The binder covered a largely acidic surface of the transcriptional regulator MraZ from a Chloroflexota bacterium. Helices, loops and a short stretch of strand contributed aspartates and glutamates to this site, along with a leucine available for nonpolar contact.

Target sequence: MVAFGSDVGGNGAESHAIPSQGRAVYLYGTFEHSMDDRGRVAVPAAFRRELLDGGVLRPAEDGCLELYTHESFTAKTEEVLGDSDTRTRIGRQRRRTFLSRAHGFQQLDRQGRIVIPPEMREHAGLDGRVVLVGLGDYVELWDLELWESADRDAEAAVAEGDA

Starting minibinder, 86 residues: NYVFRAYRALLRVRSAVYRRGFPRPSPAAEEYGSLYNKAAYHFKRYRRAYRSGASPEELERLAREFLEAAREAAEFGERELRRRRR

This is the structural model for those sequences.
Amino acid sequence: MVAFGSDVGGNGAESHAIPSQGRAVYLYGTFEHSMDDRGRVAVPAAFRRELLDGGVLRPAEDGCLELYTHESFTAKTEEVLGDSDTRTRIGRQRRRTFLSRAHGFQQLDRQGRIVIPPEMREHAGLDGRVVLVGLGDYVELWDLELWESADRDAEAAVAEGDA
Amino acid sequence: NYVFRAYRALLRVRSAVYRRGFPRPSPAAEEYGSLYNKAAYHFKRYRRAYRSGASPEELERLAREFLEAAREAAEFGERELRRRRR
Repeated sequence: MVAFGSDVGGNGAESHAIPSQGRAVYLYGTFEHSMDDRGRVAVPAAFRRELLDGGVLRPAEDGCLELYTHESFTAKTEEVLGDSDTRTRIGRQRRRTFLSRAHGFQQLDRQGRIVIPPEMREHAGLDGRVVLVGLGDYVELWDLELWESADRDAEAAVAEGDA
Repeated sequence: NYVFRAYRALLRVRSAVYRRGFPRPSPAAEEYGSLYNKAAYHFKRYRRAYRSGASPEELERLAREFLEAAREAAEFGERELRRRRR
């Protein structure tokens, strides 16, 4: 159900829903969308509001991509780098190494799509159909066939689960 | 599907190779790139046939071609990763 509460431009005479400062963005669900020849993928409607002002893509070790809002990426950066001392060479190198793997974008296009850079398409083996999985404060992007192969391997391992 | 699993493994090796990196350009980087490109070519042929519902015999033939090329690329990449650990 779509909430109506935020399109009113009037002064304080209207009843506005009070904004929830720091309300956790909670992204969930699994969606399948197509990627076009230029690497564009529509953001599912369930995620679109949170990504209207852009976000960050980064490559994950598992061969997927991670998609963050700017807020969730900031939180992730603090979690990973909050103890780095930027006055030292080592602290600056840790920040450089982590942040250089991230690709920011500033907005969705007119059709609500993100552009996936060629290097990231290659990293994740993306070719046509993309699965977007909400994991609370970020989204994973997987190639459909590779996603299905991973699920089957996990299910097979559980089913074989050493008797 | 074991072919898709093999391709996932190839992508993970490629990611590690590029993260830990050979000097680029270099003969090792050029050779790895060529081996990877050959394996990727064969995977795309297999994937196309798979999506189009090709016969089991055709799929098996294309899978063998991919797995052989993927093995070469992965072995080269893993050898280079081990050399850099030492």

In the binder's first helix, F4, Y7 and R8 gathered around target L146, and R5 formed a salt bridge with target D153. Loop residue R19 paired with target E61. From the second helix, Y36 hydrogen-bonded to target E122, while R47 and R51 engaged the target's acidic cluster of D127, D143 and E145.

Nothing was measured in a lab: the structures were predicted, and each effect was judged from the modelled interface.

## Variant 1: R47Y

R47Y gave a poorer predicted binder than the starting design. In the second helix, R47 had formed salt bridges with target D127, D143 and E145. The variant could not be placed reliably on the target, probably because a neutral tyrosine cannot replace that charge pairing.

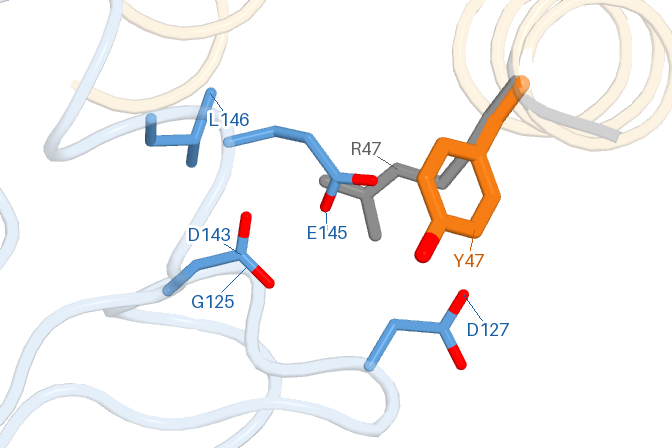
R47Y overlaid on the earlier pose, with the old side chain in gray, the new one in orange, and target residues including D127, D143 and E145 in blue. These views use one predicted model apiece and draw its polar contacts as dashes; the text goes by what most predictions agree on, which may be fewer bonds.

## Variant 2: R14L

R14L, in the first helix, was predicted to be harmful. R14 had only grazed target E122, yet the variant had no dependable binding mode. Losing a positive charge near an acidic surface may have mattered, although so slight a contact does not fully explain the result.

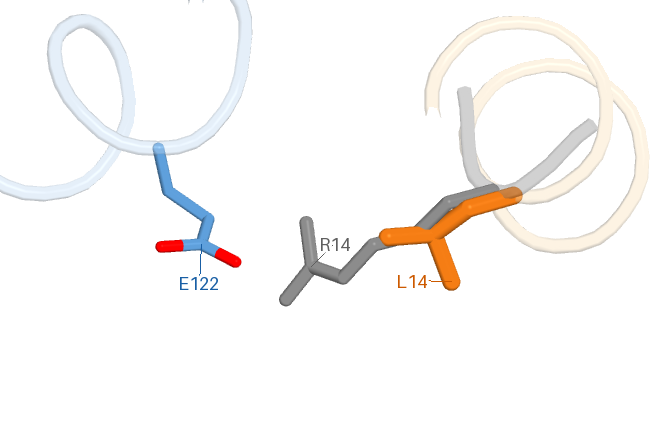
R14L overlaid on the earlier pose, beside target E122.

## Variant 3: R8K

R8K was predicted to be harmless, leaving the design about level. In the first helix, R8 had rested against target L146 and hydrogen-bonded to its backbone. The variant took a different pose, in which K8 lay against target D143 and L146 and formed salt bridges with D127, D143 and E145. Keeping the charge may have allowed this alternative, but the mutation was not carried forward.

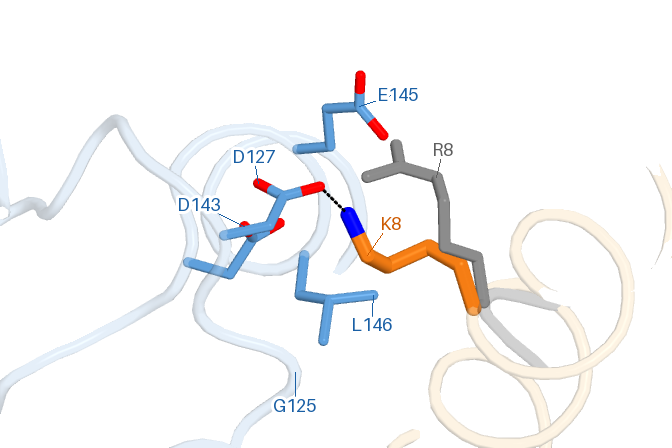
R8K with the old binder overlaid on the new pose, near target D127, D143, E145 and L146.

## Variant 4: F4V

F4V made the design a poorer predicted binder. Near the start of the first helix, the F4 ring had lain against target E145 and L146. With valine, no convincing pose emerged, suggesting that its short, branched side chain could not cover the same surface.

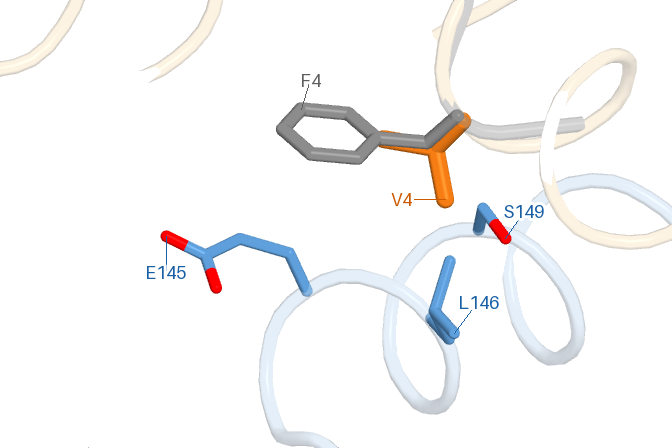
F4V overlaid on the earlier pose, with target E145, L146 and S149.

## Variant 5: R8E

The charge reversal R8E was predicted to be harmful. Where arginine had contacted target L146 and its backbone, glutamate left the binder's placement uncertain. Since lysine had been tolerated, the likely problem was a negative charge facing an acidic surface, along with the loss of a hydrogen bond donor.

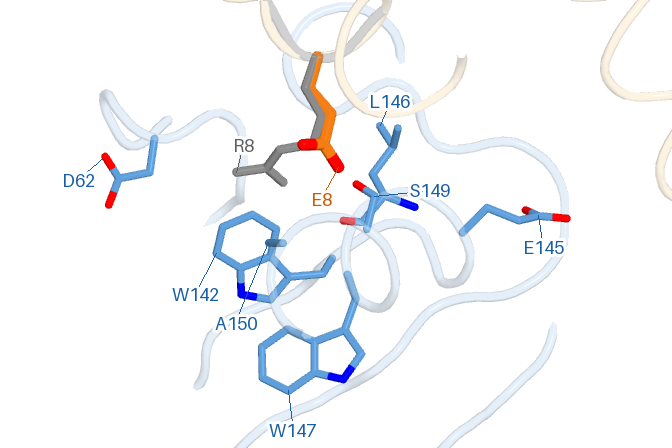
R8E overlaid on the earlier pose, with target residues including D62, E145, L146 and A150.

## Variant 6: R51N

R51N yielded a poorer predicted binder. From the second helix, R51 had hydrogen-bonded to the backbone of target D127 and paired with the carboxylates of D127 and E145. The variant lacked a reliable pose. Asparagine can donate hydrogen bonds, but it probably lacked the reach and charge needed here.

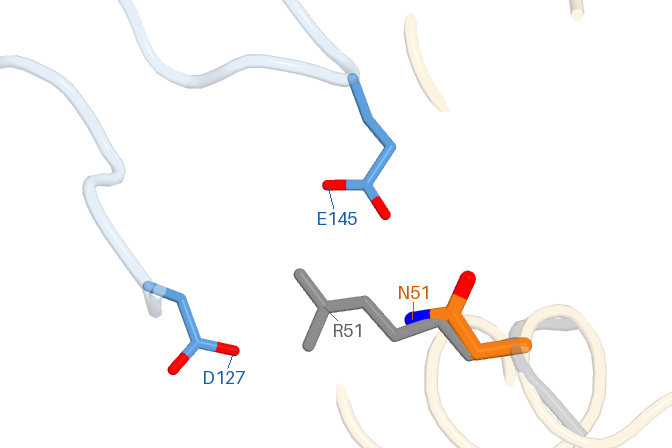
R51N overlaid on the earlier pose, with target D127 and E145.

## Variant 7: R19K/R47A

Together, R19K/R47A were predicted to be harmful. Loop residue R19 had paired with target E61, and R47 with the acidic cluster, whereas the variant could not be positioned with confidence. Removing the R47 charge was a plausible cause, given R47Y, but the two mutations were not tested separately.

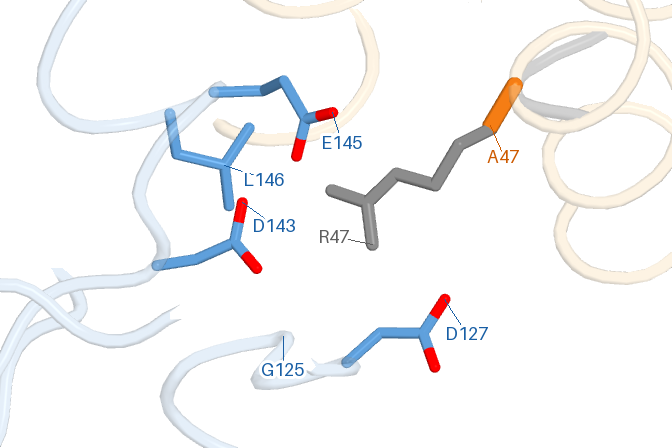
R47A overlaid on the earlier pose, near target D127, D143 and E145.

## Variant 8: Y7L

Y7L was a poorer predicted binder, so the starting design remained the current lead. Y7, in the first helix, had leaned on target L146, and no trustworthy pose was found with leucine. Hydrophobicity alone seemed insufficient, and the broad aromatic ring may have fitted this surface better.

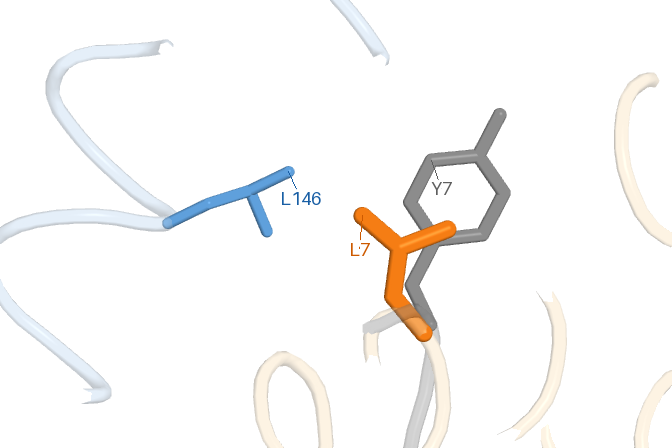
Y7L overlaid on the earlier pose, beside target L146.

## Variant 9: R20G/Y32F

R20G/Y32F gave a better predicted binder and became the current lead. Neither position 20 in the loop nor position 32 in the second helix held a steady target contact before or after, so contacts did not explain the gain. Glycine permits more backbone conformations and phenylalanine removes a hydroxyl. Either might have adjusted the binder's own structure, and neither could be credited alone.

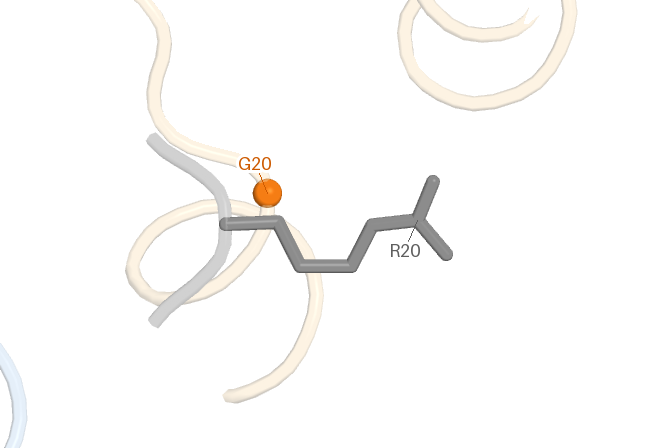
R20G with the old binder overlaid on the new pose and no target residue close enough to draw.

## Variant 10: N37D

N37D was predicted to be helpful and joined R20G/Y32F in the current lead. This second-helix position made no persistent target contact as either asparagine or aspartate. It follows binder Y36, which contacted target E122, so an indirect effect was possible, but the contacts offered no explanation.

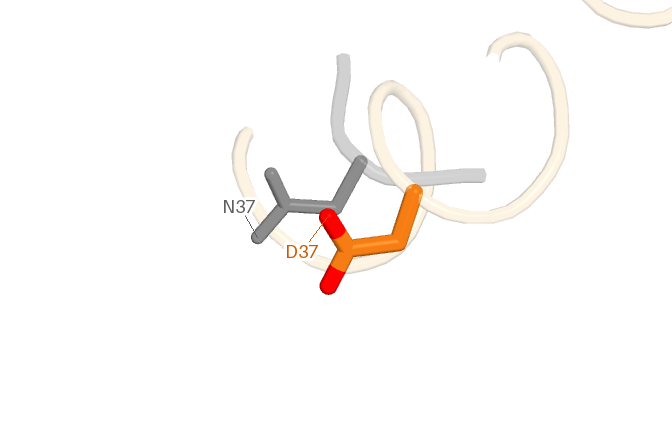
N37D, with no target residue close enough to draw.

## Variant 11: F4E

F4E was a far poorer predicted binder than the current lead. The ring had covered target E145 and L146, and its replacement left no credible pose. Glutamate probably both removed nonpolar contact with L146 and brought a repelling charge toward E145.

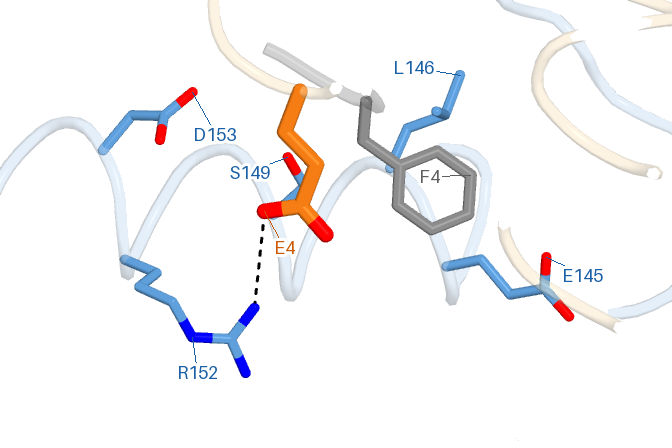
F4E with target E145, L146, S149, R152 and D153.

## Variant 12: R19W/R51F

R19W/R51F was predicted to be very harmful. In the current lead, R19 paired with target E61 and rested on T97, while R51 engaged target D127 and E145. With aromatic residues at both positions, the binder had no reliable placement. The loss of salt bridges at two separate sites was a likely reason, though each mutation's share was unknown.

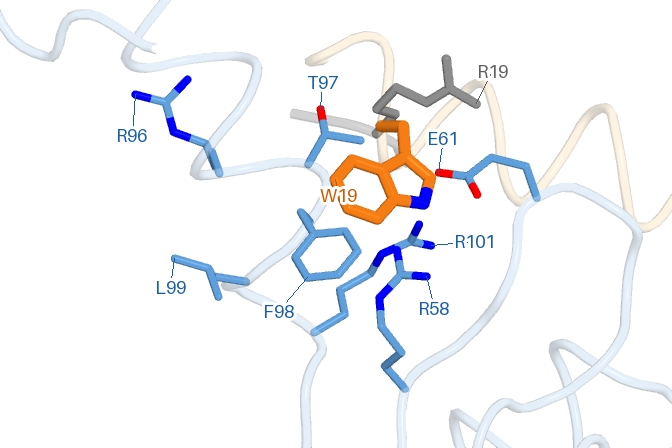
R19W overlaid on the earlier pose, with target residues including E61, T97 and R101.

## Variant 13: Y18L

Y18L produced a better predicted binder and was added to the current lead. Late in the first helix, Y18 had made no steady target contact, whereas L18 brushed target R101 and E119. The smaller side chain may have sat more comfortably at the interface edge, although these contacts were too light to establish a cause.

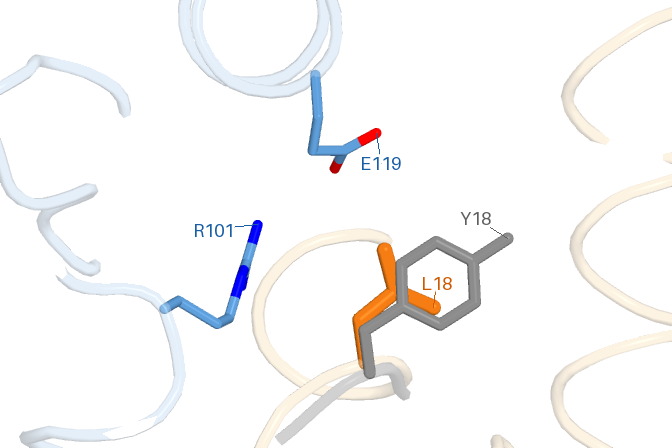
Y18L with target R101 and E119.

## Variant 14: L11Q/S15A

The first-helix pair L11Q/S15A gave a far poorer predicted binder. L11 had lightly touched target E122 through G125 and L146, and S15 had skimmed target R101 and H123. Afterwards, Q11 hydrogen-bonded to the backbone of target H123, and A15 sat against target E61.

Elsewhere, target E122 lost both its packing against binder R14 and its hydrogen bond with binder Y36. The new contacts apparently did not compensate for this disruption, which could not be assigned to either mutation alone.

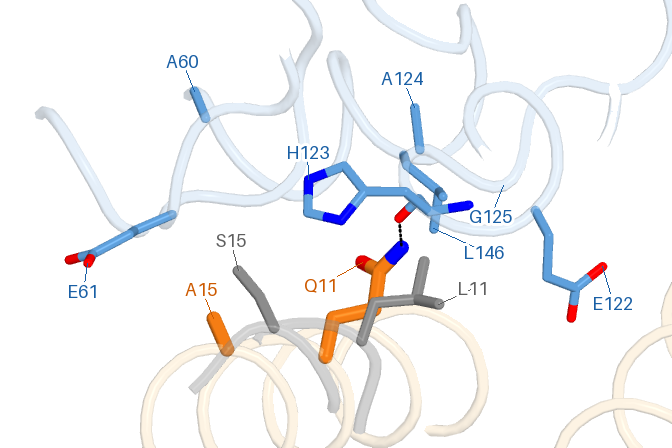
L11Q/S15A with target residues including E61, E122, H123 and L146.

## Variant 15: K44P

K44P was predicted to be harmful. K44 had made glancing contact with target E122, while P44 had no steady target contact, and binder Y7 gained one with target G125. Proline lacks the backbone amide hydrogen used in helical hydrogen bonding, so it may have distorted the second helix, which carries R47 and R51.

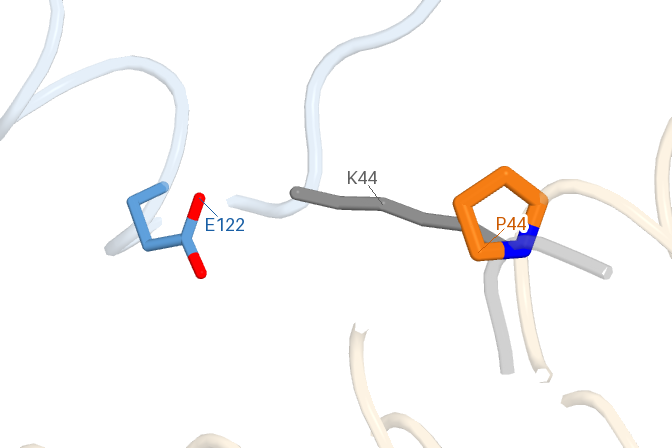
K44P with target E122.

## Variant 16: F4I

F4I resulted in a poorer predicted binder. Isoleucine kept the contact with target L146 but lost the one with E145. Binder R47 gained a salt bridge with target D127, but R51 lost its hydrogen bond to that residue's backbone, and binder R19 came close to the like-charged target R101. As with valine and glutamate, the result suggested that the flat phenylalanine ring helped seat the binder.

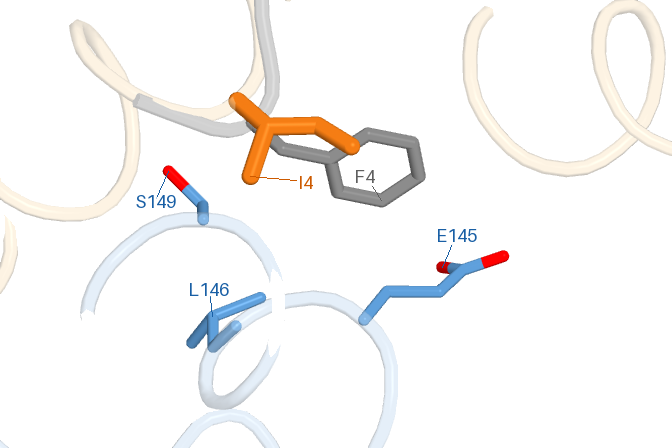
F4I with target E145, L146 and S149.

## The final design

The best design was variant 13, carrying Y18L/R20G/Y32F/N37D. It was a far better predicted binder than the starting design, and its interface was modelled with confidence.

Final sequence: NYVFRAYRALLRVRSAVLRGGFPRPSPAAEEFGSLYDKAAYHFKRYRRAYRSGASPEELERLAREFLEAAREAAEFGERELRRRRR

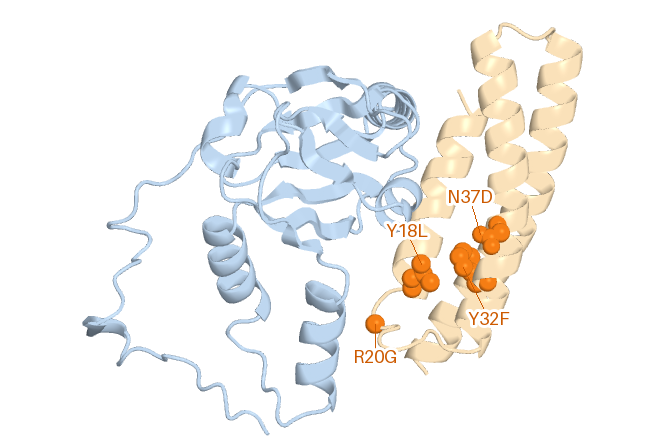
The whole final complex, with the target in pale blue, the binder in pale orange, and side chains that differ from the start as orange spheres.

## What this target wants from a binder

The predictions favored aromatic residues against target L146, supplied by binder F4 and Y7, and long, positive side chains facing the acidic surface. In the final model, binder R47 formed salt bridges with target D143 and E145, R51 with target D127 and E145, and R14 with target E119. Binder R8 paired with target D153, and lysine had been tolerated at that position in a different pose.

Binder R5, R19 and Y36 also engaged target D153, E61 and E122, respectively, although none was tested alone. The predicted gains came from leaving these contacts in place and changing peripheral positions: leucine at 18, aspartate at 37, and glycine at 20 together with phenylalanine at 32.

The predictions disfavored aliphatic replacements at binder positions 4 and 7, negative charge at 4 or 8, neutral replacements for R14, R47 or R51, proline at 44, and the L11Q/S15A pair. Overall, they favored intact helices that present aromatic rings to the target's leucine and arginines to the surrounding carboxylates.